Q: What surface does this antibody Fv cover on its target, a DUF2442 domain-containing protein from Clostridia?

The target sequence is: MIHMVPRPKEVKALEDYCLQVFFENGETKIYDMSALLEMPFYSKLKNKSLFNTVKVKDITLEWATGQDICPDELYNNSRSF

The starting design is: VH: EVQLVESGGGLVQPGGSLRLSCAASGFTSDFNITHWVRQAPGKGLEWVASIYPSVGRTSYADSVKGRFTISADTSKNTAYLQMNSLRAEDTAVYYCARELTITPAYWGQGTLVTVSS VL: DIQMTQSPSSLSASVGDRVTITCRASQSIILFLAWYQQKPGKAPKLLIYSAKRLQSGVPSRFSGSRSGTDFTLTISSLQPEDFATYYCQQSSEVPLTFGQGTKVEIK

This is the structural model for those sequences.
């Protein structure tokens, strides 16, 4: 096994720079992007139009401006409901 | 401006039933996790139930499982708490609170439920 | 279930004092911790979310910090309107759980 974390299947941008992520294992979790937005690599995503371009790509998420997020960060640091 | 308004509280005898409503207005997002949180007189805050309508999930505190039912009518932007088999220890102010994303950020004024003979 | 142990249960302080309230989670909650202020007869008011983020309209004298599973609310210079009860709350998982509260009283 190369990767242990579930893959995202669907994503929806929420208010306050959060993401609702549906994972292939049936879990739905919420990821808070606010900390990453302080980093230069992610900072342009403070523009809500760009933030809302998020989509699933392969094993993680990607924005139209080219940013992606570590799959382990996405899954392990999201809250469960 | 965002607003939550609870209604439906009152005096009820043990074993009785009550239905609380939480009407929301001014929210622009379809994300709508809603919680009921209660506070007995002179006591702290206790989570009661949650509903996440977009994924069809509900959750309950052990103290109310089997007696309380949370539901939502998203077309009316309203959540409900059906309380059955009420007990004296259910006496509290019941708040509804709504998450935008990660924590209950908006709270109603609360509605008092008194369970007494 | 995640237990939130809040301390102290009460404290007395004067206007202008620096006040620190702590909250410990029984297991990791990452950054999903909130601080609420509650005055008698009123609903709780969100002060801090995601451990350190200030809610809109909350004065900058309020701040939050995290060290592992230990969380701290600090009021840098206590004002007359800050005498209230404060609660921490985790939202990492259901059941959502609150600390027992800290009553801040005028000395």
């Amino acid at each position: 096994m190369i990767h242990m974390v579930p893959r995202p299947k669907e994503v929806k941008a929420l208010e306050d720079y959060c993401l609702q992520v549906f994972f292939e294992n049936g879990e739905t979790k919420i990821y808070d992007m606010s900390a990453l937005l302080e980093m230069p690599f992610y900072s342009k995503l403070k523009n809500k139009s760009l933030f809302n371009t998020v989509k699933v790509k392969d094993i993680t998420l990607e924005w139209a401006t080219g940013q992606d997020i570590c799959p382990d960060e996405l899954y392990n640091n999201s809250r469960s409901f | 401006e965002v607003q939550l308004v609870e209604s439906g509280g009152g005096l009820v005898q043990p074993g009785g039933s009550l239905r609380l409503s939480c009407a929301a207005s001014g929210f622009t997002s379809d994300f709508n996790i809603t919680h009921w949180v209660r506070q007995a007189p002179g006591k702290g805050l206790e989570w009661v139930a949650s509903i996440y309508p977009s994924v069809g999930r509900t959750s309950y505190a052990d103290s109310v499982k089997g007696r309380f039912t949370i539901s939502a009518d998203t077309s009316k932007n309203t959540a409900y708490l059906q309380m059955n088999s009420l007990r004296a220890e259910d006496t509290a102010v019941y708040y509804c609170a709504r998450e935008l994303t990660i924590t209950p950020a908006y709270w109603g004024q609360g509605t008092l439920v008194t369970v007494s003979s | 279930d995640i237990q939130m142990t809040q301390s102290p249960s009460s404290l007395s302080a004067s206007v202008g004092d620096r006040v620190t309230i702590t909250c410990r989670a029984s297991q990791s909650i990452i950054l999903f911790l909130a601080w609420y202020q509650q005055k008698p007869g009123k609903a709780p008011k969100l002060l801090i979310y995601s451990a350190k983020r200030l809610q809109s309209g909350v004065p900058s004298r309020f701040s939050g910090s995290r060290s592992g599973t230990d969380f701290t609310l600090t009021i840098s210079s206590l004002q007359p309107e800050d005498f209230a009860t404060y609660y921490c709350q985790q939202s990492s998982e259901v059941p959502l759980t609150f600390g027992q509260g800290t009553k801040v009283e005028i000395k």

A: It covers the strands around Leu14, Gln20 and Ile30, the acidic Asp16 and Asp32, and the tail from Asn77 to Phe81. Target residues have no prefix, while H: and L: mark the heavy and light chains, each numbered sequentially. All structures and outcomes here are computed predictions, and none is measured.

Q: The first variant combines L:Arg53Asn, L:Ser91Val and L:Val94Leu. What do they replace?

A: L:Arg53 forms salt bridges with Asp16 and Asp32 and touches Ser34, the L:Ser91 backbone hydrogen-bonds to Arg79, and L:Val94 rests on Phe81. Predicted binding is greatly reduced, and no reliable pose emerges. Losing the positive charge may matter, but no swap is isolated.

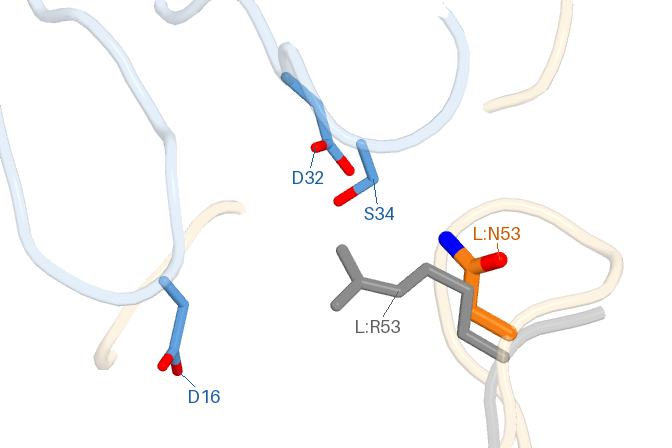
L:Arg53Asn beside Asp16, Asp32 and Ser34, with the old side chain gray, the new orange and the target blue. These views use one predicted model apiece and draw its polar contacts as dashes; the text follows the consensus of the predictions, so the two can differ.

Q: What about L:Phe32Ile in CDR-L1?

A: The ring lies against Ser78 and Arg79. The swap is predicted to impair binding. Isoleucine keeps no lasting contact, probably lacking the ring's reach and flat face.

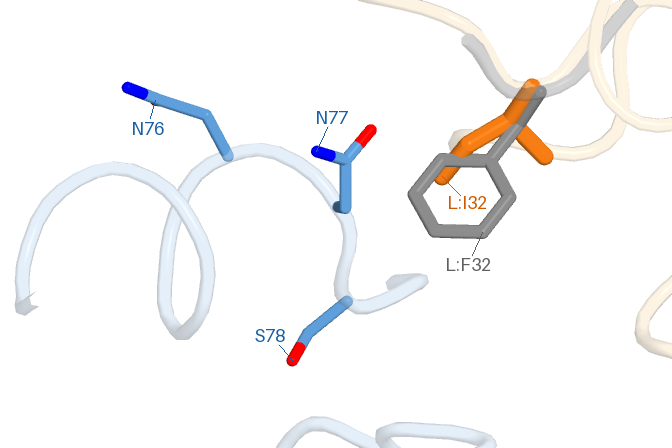
L:Phe32Ile near Asn76, Asn77 and Ser78, with the old binder overlaid on the new pose.

Q: And H:Ile102Val in CDR-H3?

A: The isoleucine leans on Arg79. Predicted binding is improved, making this the running best. Valine only grazes Cys18, Ile30 and Arg79, and some light-chain contacts lapse, including the L:Arg53 bridge to Asp32. The contacts don't explain the gain.

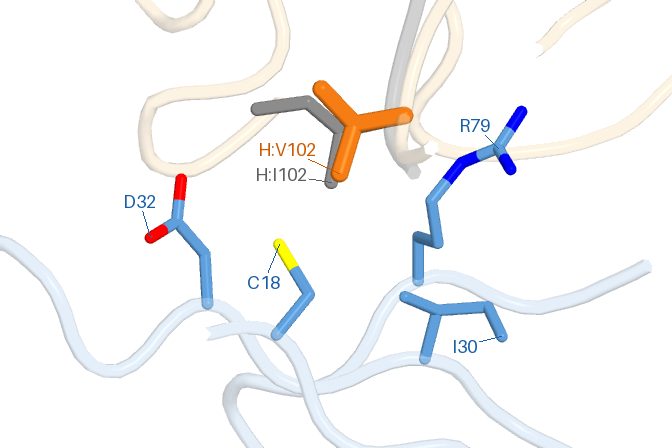
H:Ile102Val among Cys18, Ile30, Asp32 and Arg79.

Q: How do H:Leu100Tyr, L:Ile30Asn and L:Ser92Lys fare together?

A: H:Leu100 has no stable contact, L:Ile30 touches Asn77, and L:Ser92 pairs backbones with Ser80. Predicted binding is improved, and all three carry forward. The tyrosine lies against Glu15 and Asp16, and the asparagine hydrogen-bonds to the Asn77 backbone. The lysine keeps the Ser80 pairing and adds hydrogen bonds to the Asn76 and Ser78 backbones. Polar side chains plausibly suit this exposed backbone, though the credit is shared.

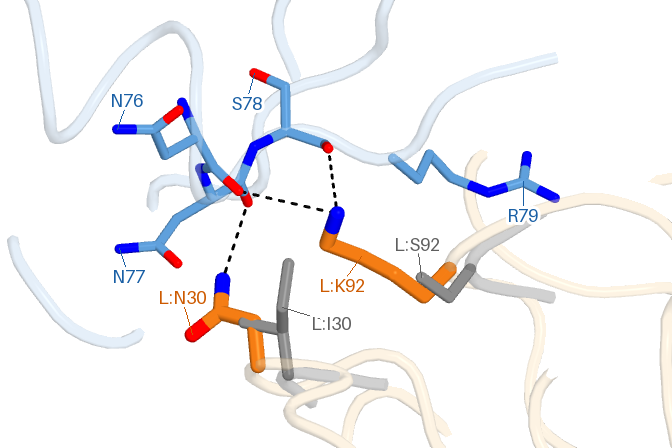
L:Ser92Lys and L:Ile30Asn along Asn76, Asn77, Ser78 and Arg79.

Q: What happens with H:Tyr52Trp, L:Tyr49Met and L:Arg53Tyr?

A: H:Tyr52 hydrogen-bonds to Gln20 and touches Phe81. The framework residue L:Tyr49 hydrogen-bonds to Asp16, which L:Arg53 holds by both side chain and backbone. The variant is predicted to impair binding severely. Tryptophan spreads over Gln20, Thr28, Ile30 and Phe81 without the hydrogen bond, methionine loses contact, and the new tyrosine just brushes Glu38. The lost polar bonds probably outweigh the added packing.

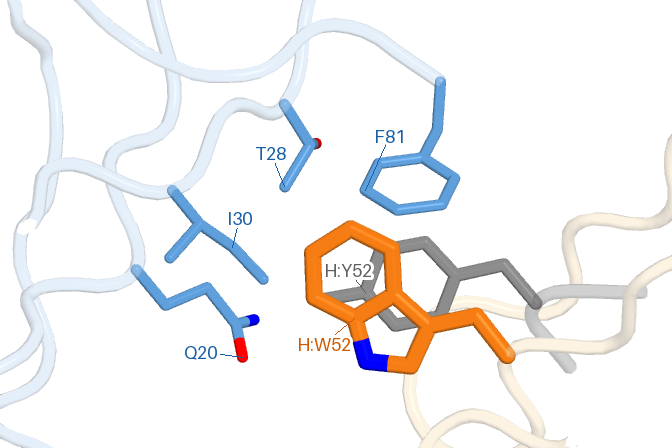
H:Tyr52Trp with Gln20, Thr28, Ile30 and Phe81.

Q: And H:Tyr52Leu alone?

A: This replaces the same partner of Gln20 and Phe81 in CDR-H2. Predicted binding is reduced. Leucine still meets Phe81 but has no hydroxyl for Gln20, a likely cause.

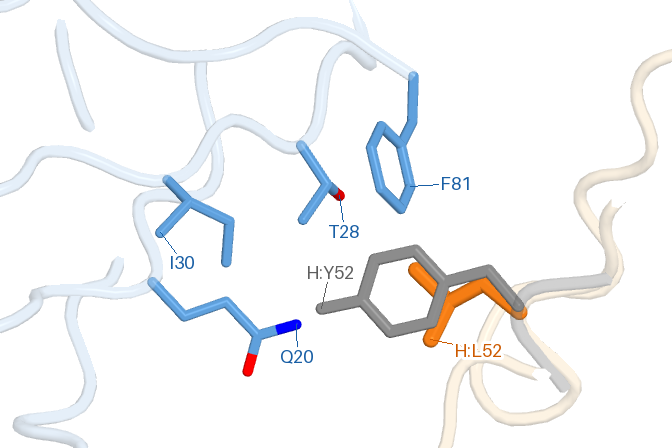
H:Tyr52Leu with Gln20, Thr28, Ile30 and Phe81.

Q: What of L:Asn30Gln, L:Arg53Ile and L:Lys92Arg?

A: The old residues bond to the tail's backbone and, for L:Arg53, to Asp16. Predicted binding is sharply reduced. Glutamine shifts its bond to the Asn76 backbone, isoleucine loses the target, and the new arginine only skims Arg79 and Ser80. Similar chemistry may not preserve the tail's bond geometry, but losing Asp16 could also be responsible.

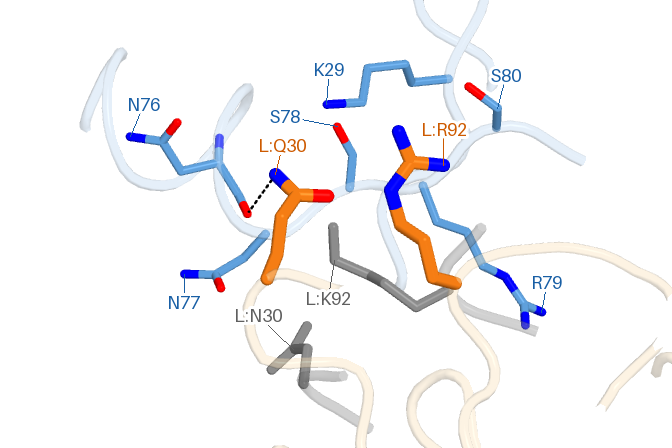
L:Lys92Arg and L:Asn30Gln beside the Asn76 to Ser80 stretch and Lys29.

Q: What comes of H:Tyr52Arg, H:Tyr100Arg and L:Phe32Leu?

A: H:Tyr52 meets Gln20 and Phe81, H:Tyr100 covers Glu15 and Asp16, and L:Phe32 touches Asp32, Ser78 and Arg79. Predicted binding is essentially unchanged, so the running best stays. The pose differs, however. H:Arg52 bridges to Asp16 and bonds to the Phe81 backbone, though close to the like-charged Arg79. H:Arg100 makes no lasting contact, and L:Leu32 keeps only Arg79. This says little about these swaps in the original pose.

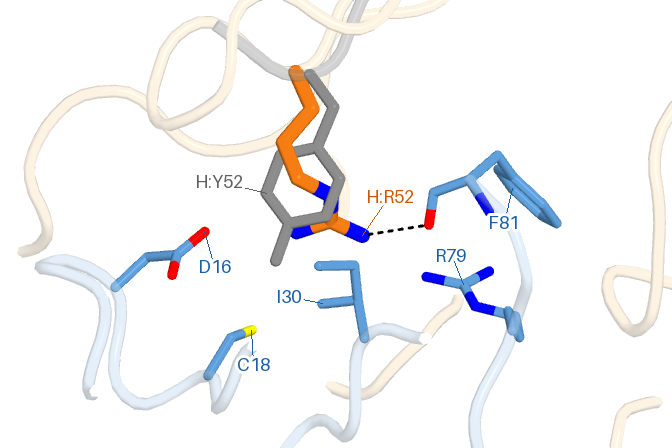
H:Tyr52Arg near Asp16, Arg79 and Phe81, with the old binder overlaid on the new pose.

Q: How about H:Arg57Asn, L:Arg53Phe and L:Ser91Met?

A: H:Arg57 lies on Phe81 and bonds to its backbone, L:Arg53 holds Asp16 and touches Ser34, and L:Ser91 bonds to Arg79. Together the swaps are predicted to impair binding greatly. Asparagine hardly reaches Phe81 and phenylalanine keeps only Ser34, while methionine retains the backbone bond and adds packing against Arg79. Losing the arginines' polar bonds is the likeliest cost.

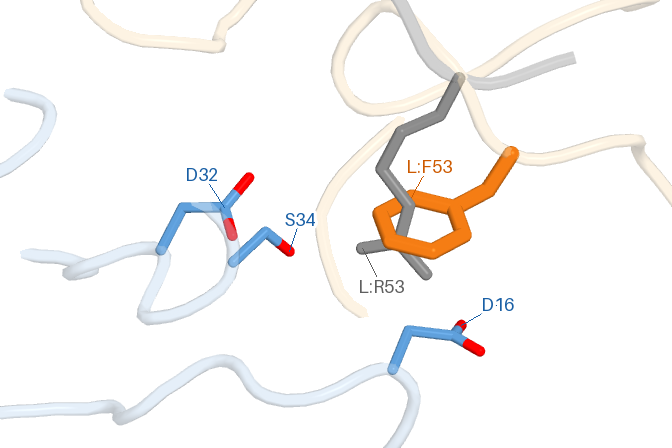
L:Arg53Phe near Asp16, Asp32 and Ser34.

Q: And H:Arg57Ile, L:Lys92Asn and L:Leu96Asp?

A: H:Arg57 holds Phe81, L:Lys92 bonds along the tail, and L:Leu96 grazes Arg79. Predicted binding is heavily reduced. No dependable pose remains, so contacts cannot show which swap is responsible.

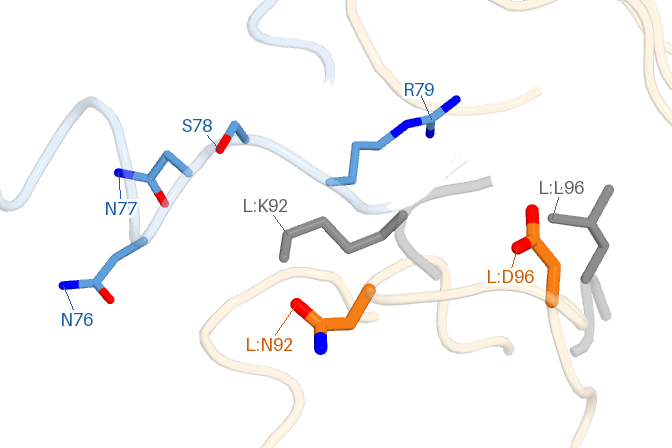
L:Lys92Asn and L:Leu96Asp near Asn76, Asn77, Ser78 and Arg79.

Q: What does L:Arg53Glu do by itself?

A: It replaces the CDR-L2 partner of Asp16 and Ser34, and is predicted to impair binding. Glutamate makes no stable contact, and H:Phe31 loses Leu14 and Ile30. As in the other variants here, the salt bridge probably matters, and Asp16 may also repel the new acid.

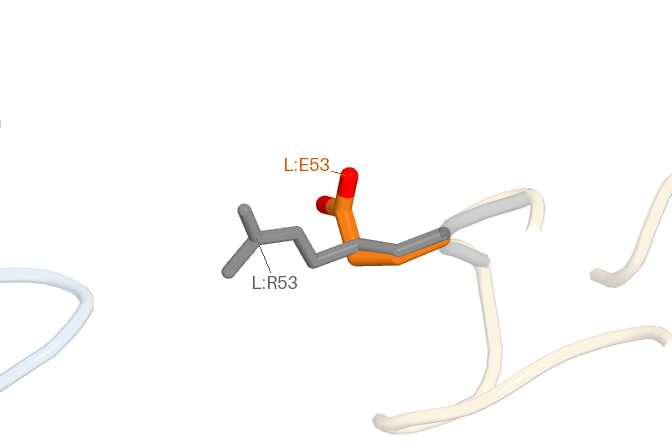
L:Arg53Glu, with the old binder overlaid on the new pose and no target residue near enough to draw.

Q: And L:Asn30Thr?

A: The asparagine touches Asn77 and bonds to its backbone. Predicted binding is about unchanged, and the swap is not kept. Threonine retains the touch without the hydrogen bond, suggesting that this bond is dispensable.

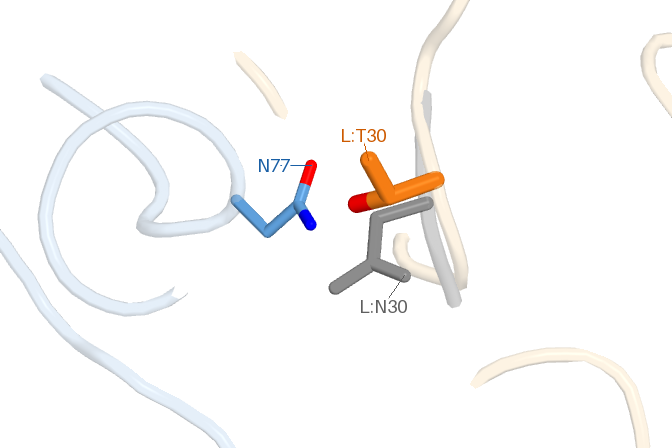
L:Asn30Thr beside Asn77.

Q: What about L:Leu96Asp alone?

A: This CDR-L3 leucine only brushes Arg79. Predicted binding is improved, giving a new running best. Aspartate forms a salt bridge with Arg79, and the H:Val102 backbone gains a hydrogen bond to it. Charge pairing likely explains the gain, so the earlier loss with this swap probably came from its companions or the combination.

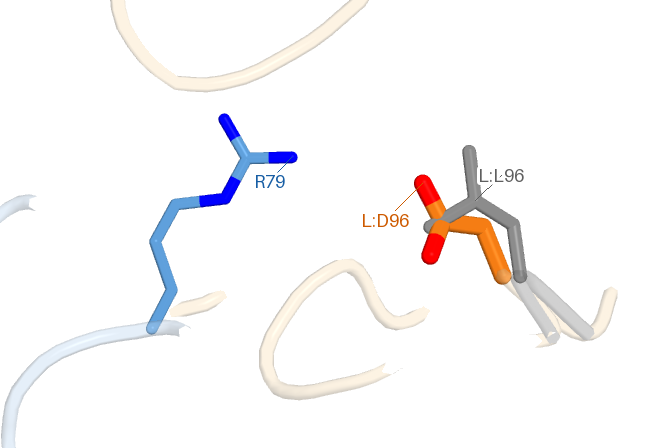
L:Leu96Asp beside Arg79.

Q: How does H:Tyr52Leu fare on this background?

A: The tyrosine still engages Gln20 and Phe81. Predicted binding is greatly reduced. Leucine again keeps only Phe81, and H:Val55 again loses Thr28, so the tyrosine may also steady its loop.

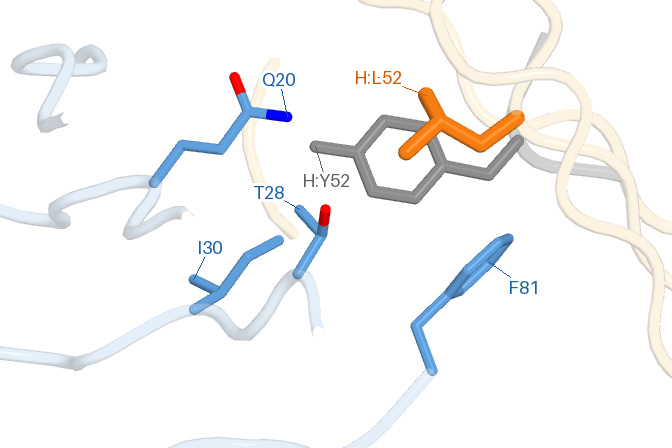
H:Tyr52Leu among Gln20, Thr28, Ile30 and Phe81.

Q: And H:Asn32Ile in CDR-H1?

A: The asparagine has no lasting target contact. The swap is predicted to impair binding. Isoleucine has none either, but H:Val55 loses Phe22 and H:Tyr100 loses Asp16, hinting at an indirect effect on loop shape.

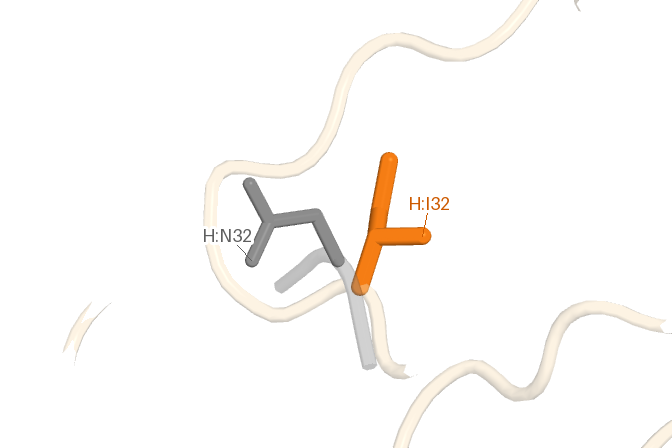
H:Asn32Ile, with no target residue near enough to draw.

Q: What about H:Thr101Val?

A: This CDR-H3 threonine sits against Leu14, Glu15 and Cys18. Predicted binding is roughly unchanged, and threonine stays. Valine touches the same residues, so shape seems to matter more than the hydroxyl.

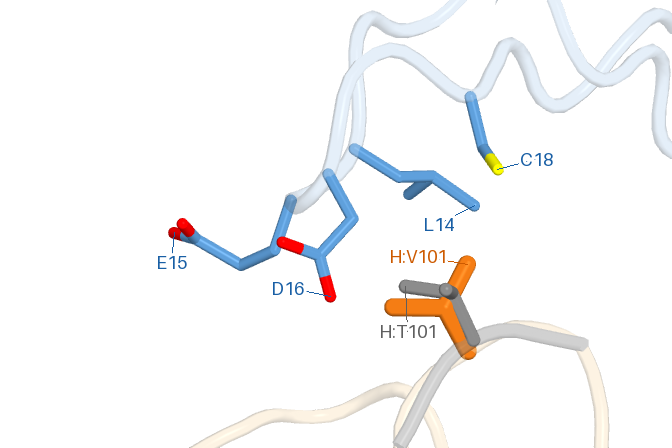
H:Thr101Val with Leu14, Glu15, Asp16 and Cys18.

Q: Which design is best overall?

A: The one carrying H:Leu100Tyr, H:Ile102Val, L:Ile30Asn, L:Ser92Lys and L:Leu96Asp. Its predicted binding is greatly improved over the start, with moderate confidence in the modelled interface.

Its sequence is: VH: EVQLVESGGGLVQPGGSLRLSCAASGFTSDFNITHWVRQAPGKGLEWVASIYPSVGRTSYADSVKGRFTISADTSKNTAYLQMNSLRAEDTAVYYCAREYTVTPAYWGQGTLVTVSS VL: DIQMTQSPSSLSASVGDRVTITCRASQSINLFLAWYQQKPGKAPKLLIYSAKRLQSGVPSRFSGSRSGTDFTLTISSLQPEDFATYYCQQSKEVPDTFGQGTKVEIK

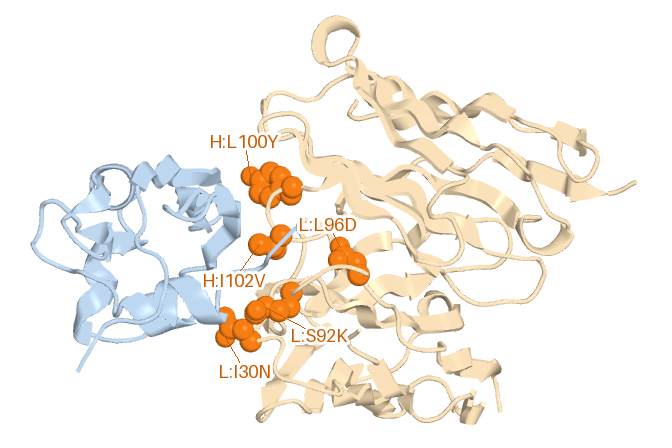
The final complex, with the target pale blue, the binder pale orange and the changed side chains as orange spheres.

Q: What does this target want from a binder?

A: The predictions favor complementary charges: H:Glu99 and L:Asp96 for Arg79, and L:Arg53 for Asp16. They favor aromatic rings at H:Tyr52, whose hydroxyl can reach Gln20, and at L:Phe32 against the tail. H:Phe31 covers Leu14 and Ile30, while H:Ile33 and L:Val94 flank Phe81. Small branched side chains suit H:101 and H:102, and L:30 accepts asparagine or threonine. L:Lys92, H:Tyr100, H:Arg57 and L:Tyr49 also appear useful, though none is tested alone.

The predictions argue against removing the positive charge at L:53, putting aliphatic side chains at H:52 or L:32 in this pose, and assuming that a residue without target contacts, such as H:Asn32, is free to change.